The target is a SWIM-type domain-containing protein from Rotaria sp. Silwood2, or possibly one domain of it: MFIIGLALFYGYEILLHGIHLLKHTNRLVLYRTNEIIPRRLYQFRANKNQVPVYTLSSSNFCTCSFYKEHILNRQDYFACPHNIAIKLHEQIFKLNNDIEIETFDVSHEYIIDKMTKLIEQSCETE

The starting design is a 75-residue minibinder: NNPEEDFKEMLSILKMIVSANAESEDEEAFVDSLIARLSENMSPEEASRGFMIILMSGDFSIDAVRKTAKDLGII

A model of the two together, with the target as the first chain:
């Protein structure tokens, strides 16, 4: 019950934050491969002088500070606001094709290179 | 941000996602009952936990949602 209680509290705020992120779909970009089963990498654009956030649809990986602190280090959560936003986006898009986001068709090698750089950047001391 | 509006939007999103898999009047009634319980019988914190668990499960068939809701004590 203790772990469930913690998830409940942060679950509300994380869920609301994810819904808020979803309302700004003009800042959401999709990079996908042109394969039968495409790999999808999402980018949340940032304001000037801020670093954009990247997350994968296939896993809970995310470059945001919440993911690093609470999912990787403390392991006290199972999703970040960006994970939630992408899950909501994909479900809503399946039901209603009216939502369009900027999409780039990229190679498999592009995704691998991008993820390698993102992981390297996440390991740098800030 | 208006927390009450965001919570209502959350429930609307859940209803839309689960209702898409309802194929009978009985299943639609189940969805309406689920939403009513989340909105009227639970705190926003409790309802959000239920929603997150259903969302992250990835299975929105009525049978799966019913089982999850029962396991969580929503129904």
């Amino acid at each position: 019950m203790f772990i469930i209680g913690l998830a409940l509290f942060y679950g509300y705020e994380i869920l609301l934050h994810g819904i808020h992120l979803l309302k700004h779909t003009n800042r959401l970009v999709l990079y996908r491969t042109n394969e039968i089963i495409p790999r999808r990498l999402y980018q949340f654009r940032a304001n000037k002088n801020q670093v954009p956030v990247y997350t994968l649809s296939s896993s809970n990986f995310c470059t945001c500070s919440f993911y690093k602190e609470h999912i990787l280090n403390r392991q006290d959560y199972f999703a970040c606001p960006h994970n939630i936003a992408i899950k909501l986006h994909e479900q809503i898009f399946k039901l209603n094709n009216d939502i369009e986001i900027e999409t780039f068709d990229v190679s498999h090698e592009y995704i691998i290179d991008k993820m390698t750089k993102l992981i390297e950047q996440s390991c740098e001391t800030e | 941000n208006n927390p009450e509006e965001d919570f209502k939007e959350m429930l609307s999103i859940l209803k839309m996602i689960v209702s898409a898999n309802a194929e009978s009047e009985d299943e639609e009634a189940f969805v309406d009952s689920l939403i009513a319980r989340l909105s009227e019988n639970m705190s926003p914190e409790e309802a959000s936990r239920g929603f997150m668990i259903i969302l992250m499960s990835g299975d929105f068939s009525i049978d799966a949602v019913r089982k999850t809701a029962k396991d969580l004590g929503i129904i």

The site is a mostly helical, hydrophobic surface. On one side are the target's L8, Y12, L15, L16 and I19, along with the charged K23. On the other are its F78, I84, K87, L88, Q91, I92 and L95. The binder lays helices 1 and 3 across this surface and reaches it with a loop after helix 3.

Nothing here is measured: the structures are computed, and every effect on binding is a call based on how a structure prediction model rates the interface. Each step makes one or more swaps in the best design so far.

## Step 1: L14F

The interaction made by the L14F variant is predicted to gain a great deal of strength over the starting design. Position 14 is in binder helix 1, and neither leucine nor phenylalanine keeps a steady contact with the target there. The changes appear nearby, where the backbone of binder F7 gains a hydrogen bond to target Y12 and binder M10 settles against the same tyrosine. The larger ring may act indirectly, adjusting how helix 1 sits. L14F is carried forward.

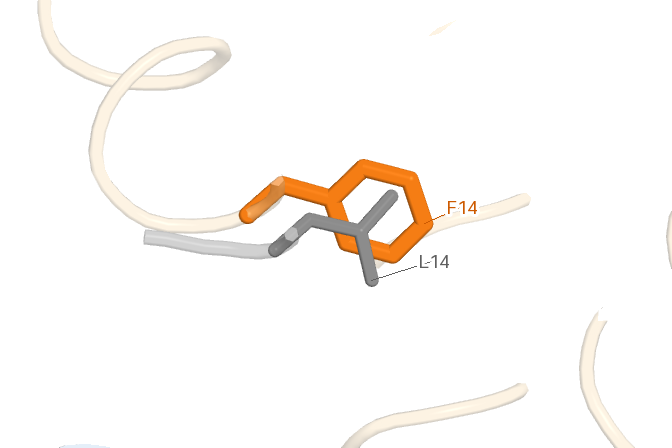
The L14F swap, with the old side chain in gray and the new one in orange; target residues, blue in close-ups, are too distant to appear here. Each close-up shows one of several predicted models, with close polar atoms joined by dashes; some don't hold up in repeat predictions, and the text doesn't count them.

## Step 2: P44I

The P44I variant is predicted to bind far less avidly than the best design so far. Binder P44, near the start of helix 3, rests against target Y12, and with isoleucine the model cannot place the binder reliably. Both residues are nonpolar, so proline's compact ring or its constraint on the backbone may be what matters. Proline stays.

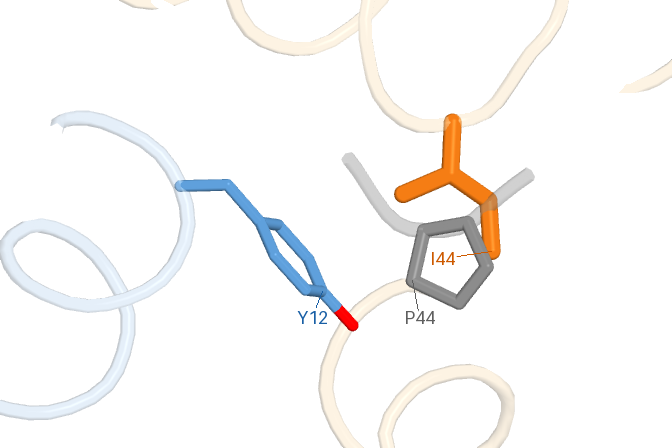
The P44I swap beside target Y12.

## Step 3: N2S+A20G+D71E

Once N2S+A20G+D71E is introduced, the design is modelled as a tighter binder. Binder positions 2, in the opening loop, and 71, in helix 4, have no lasting contact with the target before or after. In helix 1, A20 leans on target L95, whereas glycine only grazes it. Elsewhere, the backbone of binder G58 gains a hydrogen bond to target Q91.

Losing a methyl group might let the binder settle differently, but no single swap can take the credit. All three are kept.

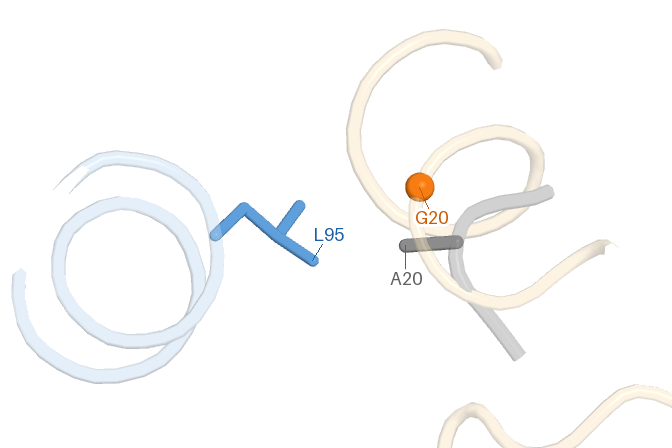
The A20G swap beside target L95.

## Step 4: I17E

With I17E in place, predicted binding falls steeply. I17, in binder helix 1, sits against target Q91 and I92, and the glutamate variant has no dependable bound arrangement. A likely reason is the cost of pulling a charged carboxylate out of water and into a spot suited to hydrocarbon. The swap is dropped.

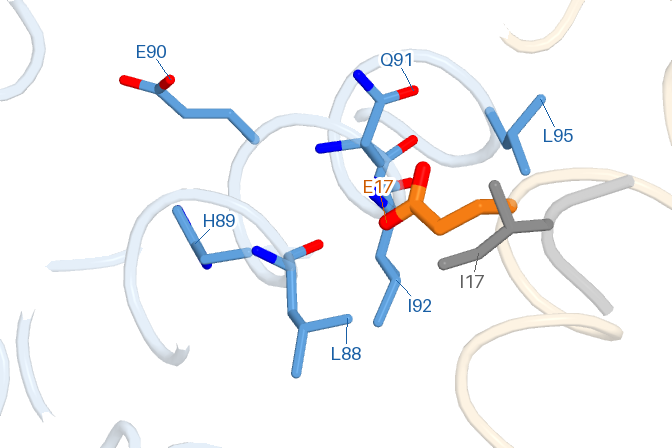
The I17E variant laid onto the earlier design's pose, with target residues including L88, Q91, I92 and L95.

## Step 5: F51L+I53Y+E71R

The short version for F51L+I53Y+E71R: worse predicted binding. In binder helix 3, F51 spans target L15 and L88, while leucine reaches only L15. The new Y53 meets target F78, where isoleucine had no steady partner, and binder position 71 stays out of the interface.

Other contacts rearrange. Binder P3, M10 and S48 pick up target Y12, L88 and G11, respectively, but binder D6 leaves target L16, and binder F7 and M10 lose their hold on Y12. The shorter reach at 51 is a plausible cause, though the effects cannot be separated. None of these swaps is kept.

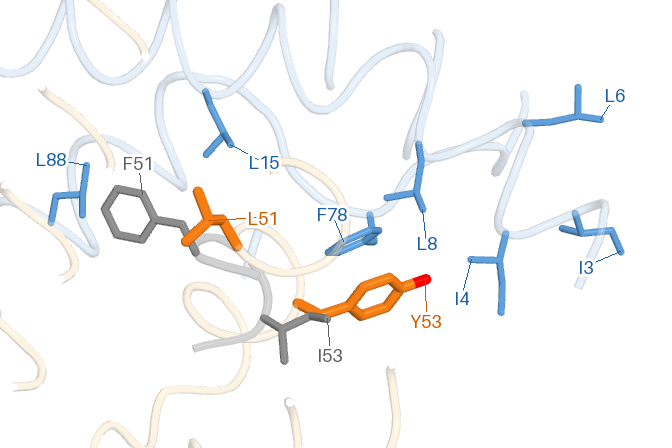
The F51L and I53Y swaps, with target residues including L8, L15, F78 and L88.

## Step 6: F51V

F51V is expected to weaken binding greatly. This time the ring between target L15 and L88 is the only thing changed, and the model loses confidence in where the binder sits. Valine is hydrophobic but probably too short to bridge those leucines, and its branching next to the backbone is a poor fit for a helix. F51 stays.

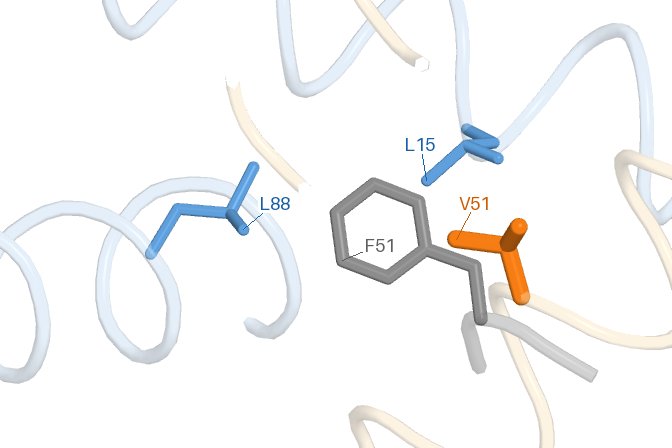
The F51V swap with target L15 and L88.

## Step 7: S48F

The modelled interaction of the S48F variant loses much of its strength against the best design so far. The small S48 of binder helix 3 lies against target Y12. Phenylalanine could in principle stack with a tyrosine, yet no convincing complex emerges. The helix may pass too close to the target here to leave room for a ring. The swap is discarded.

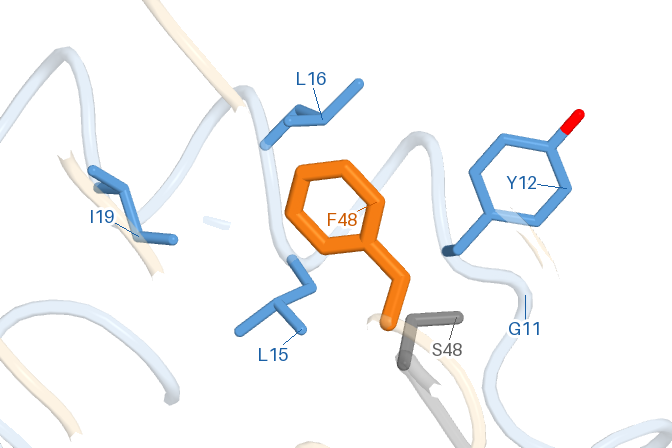
The S48F swap among target G11, Y12, L15, L16 and I19.

## Step 8: F51D

The F51D variant is predicted to bind much less avidly than the best design so far. Aspartate gives up the contacts with target L15 and L88, and the binder shifts. Binder P44 and S48 come away from target Y12, and binder M52 from target L15. New contacts, from binder M10 to target L16 and binder F60 to target L88, do not make up for this. A short, charged side chain appears badly suited to a patch of leucines, and F51 is retained.

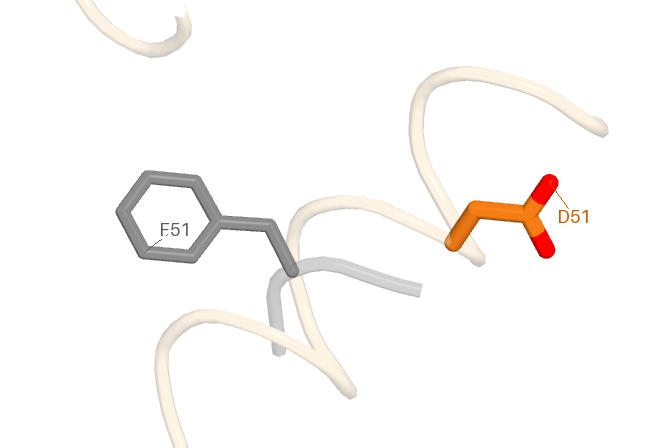
The F51D swap, with the old binder laid onto the new pose and no target residue near enough to draw.

## Step 9: D6I

Once D6I is introduced, the design becomes a far weaker binder in the prediction. D6, early in binder helix 1, touches target L16, and isoleucine extends that to I19. Binder E9 and E45 also gain packing against target K23 and Y12, respectively. However, Y12 loses both its hydrogen bond to the binder's F7 backbone and its contact with binder M10. Those links may be worth more than the added hydrophobic contact. D6 stays.

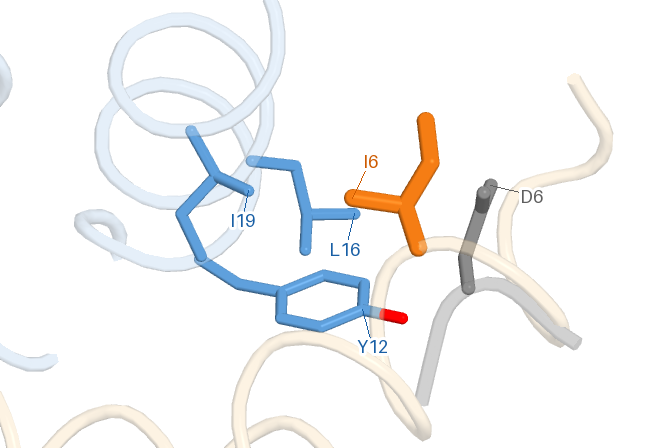
The D6I swap with target Y12, L16 and I19.

## Step 10: S48A

With S48A in place, predicted binding rises. Alanine lies against target Y12 just as serine does, so the contacts alone do not explain the gain. It favors a helix more than serine and avoids burying a polar hydroxyl, while remaining small enough for a space that seems to exclude phenylalanine. S48A joins the best design so far.

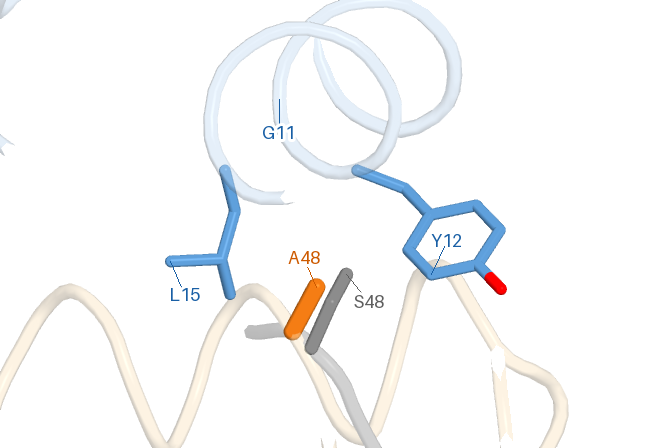
The S48A swap with target G11, Y12 and L15.

## Step 11: F60Y

The short version for F60Y: much worse computed binding. F60 is in the binder loop after helix 3, and either ring rests on target Q91. With tyrosine, though, the backbone hydrogen bonds from binder G58 to target Q91 and from binder F7 to target Y12 disappear. Accommodating the extra hydroxyl may nudge the binder enough to disturb both sides of the site. The swap is not kept.

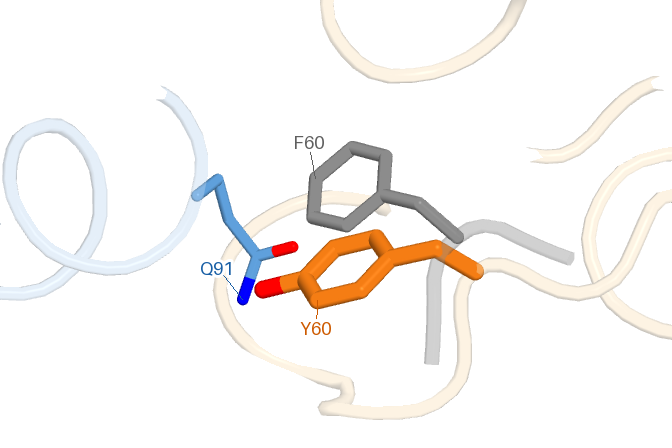
The F60Y swap beside target Q91.

## Step 12: E45L

E45L is expected to weaken binding by a wide margin. E45, near the start of binder helix 3, only brushes target F9 and Y12, while leucine makes fuller contact with both. That added packing does not account for the result. Perhaps glutamate helps the binder itself, since negative charges often stabilize the first turn of a helix. E45 stays.

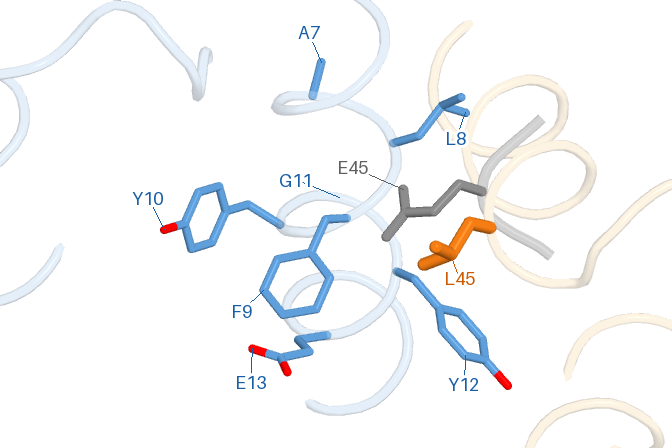
The E45L swap along target residues A7 to E13, including F9 and Y12.

## Step 13: E9R

The interaction made by the E9R variant is predicted to lose a lot of strength against the best design so far. E9, in binder helix 1, lies against target I19 and forms a salt bridge with target K23. Arginine touches both residues but puts a positive charge close to the lysine. Trading attraction for repulsion is the likely problem, and glutamate is retained.

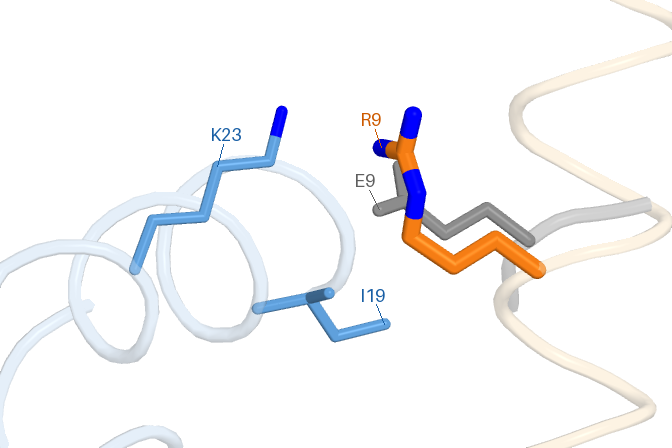
The E9R swap with target I19 and K23.

## Step 14: L55G

The L55G variant is expected to bind far less avidly than the best design so far. L55, in binder helix 3, nestles among target I84, K87 and L88. With glycine, the binder's placement becomes uncertain. Removing the side chain probably leaves a gap in the interface and may loosen the helix as well. The swap is dropped.

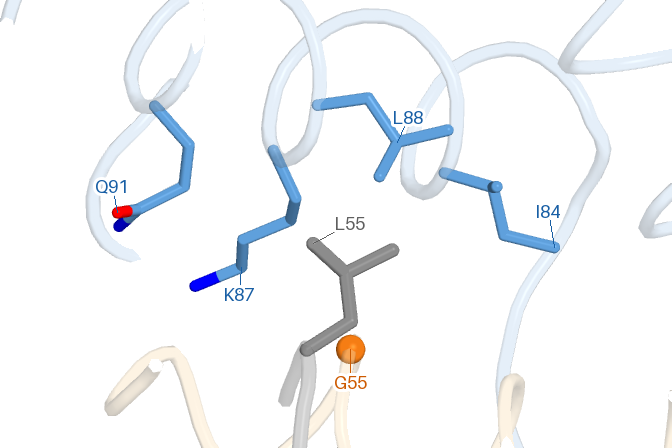
The L55G swap with target I84, K87, L88 and Q91.

## Step 15: F60R

Once F60R is introduced, the design is modelled as a much weaker binder. The loop loses the flat ring that lies on target Q91, and no trustworthy docking is found. Arginine is flexible and charged. Taken with the tyrosine result, this suggests a preference for a wholly nonpolar ring here. F60 stays.

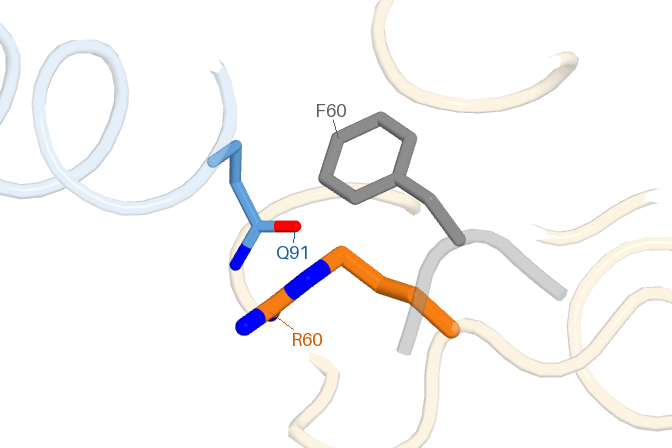
The F60R swap beside target Q91.

## Step 16: L55Y

With L55Y in place, computed binding drops sharply. Leucine fits against target I84, K87 and L88, but the tyrosine variant cannot be positioned with confidence. Its longer, rigid, polar-tipped side chain may overfill the space. Since glycine also fares badly, this position seems to need a close match in size and shape. Leucine is retained.

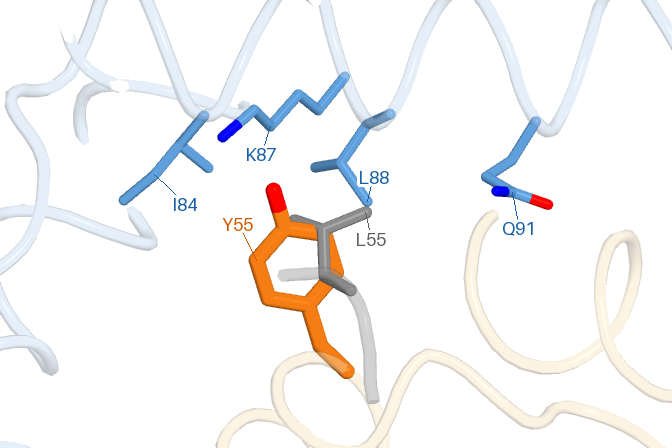
The L55Y swap with target I84, K87, L88 and Q91.

## Step 17: G20Y+N21Y+A48W

The short version for G20Y+N21Y+A48W: far worse predicted binding. G20 and N21 of binder helix 1 skim target L95, while A48 of helix 3 sits against target Y12. With large aromatics at all three positions, the model finds no reliable complex. Crowding at 48 would agree with the S48F result, but either tyrosine could also contribute. None is carried forward.

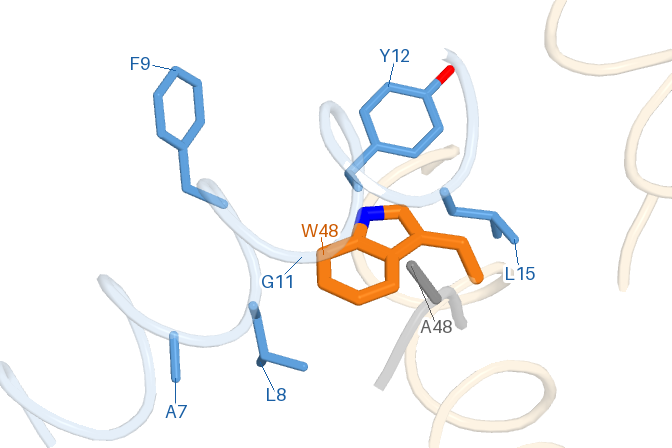
The A48W swap with target residues including L8, G11, Y12 and L15.

## The resulting design

The best design overall carries N2S+L14F+A20G+S48A+D71E. It has a confidently modelled interface and is predicted to bind far better than the starting design.

Its sequence is: NSPEEDFKEMLSIFKMIVSGNAESEDEEAFVDSLIARLSENMSPEEAARGFMIILMSGDFSIDAVRKTAKELGII

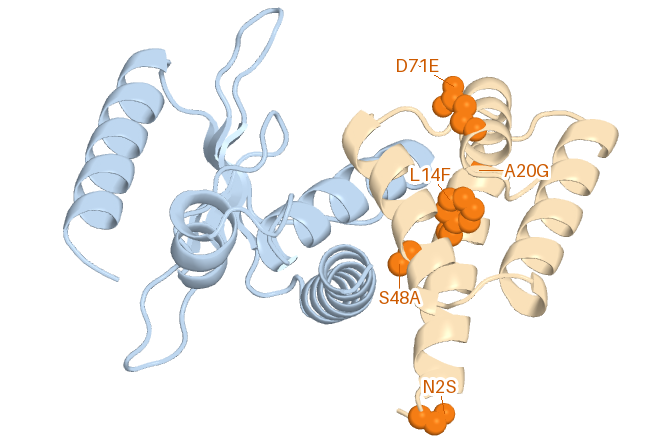
The whole final complex, with the target in pale blue, the binder in pale orange and the side chains that differ from the start as orange spheres.

## What this target wants

The predictions favor a closely fitted hydrophobic center. Binder F51 bridges target L15 and L88, binder L55 fits among target I84, K87 and L88, and binder I17 covers target Q91 and I92. Binder M10, I13, M16, R49, M52 and M56 add further packing, though no step tests them.

Around target Y12, they favor proline at binder position 44, a small alanine at 48, and a helix 1 placed so that the F7 backbone can form its hydrogen bond, which phenylalanine at 14 appears to encourage indirectly. Target K23 is best met by a negative charge at binder position 9, and target Q91 by the binder's nonpolar F60 ring and G58 backbone.

On the binder, the predictions argue against negative charge at 17 or 51, positive charge at 9, added polarity at 60, bulk at 48, a smaller residue at 51 and a large size change at 55. They also favor leaving the acidic D6 and E45 alone: the hydrophobic replacements tried there touch more of the target, yet are predicted to bind far more weakly.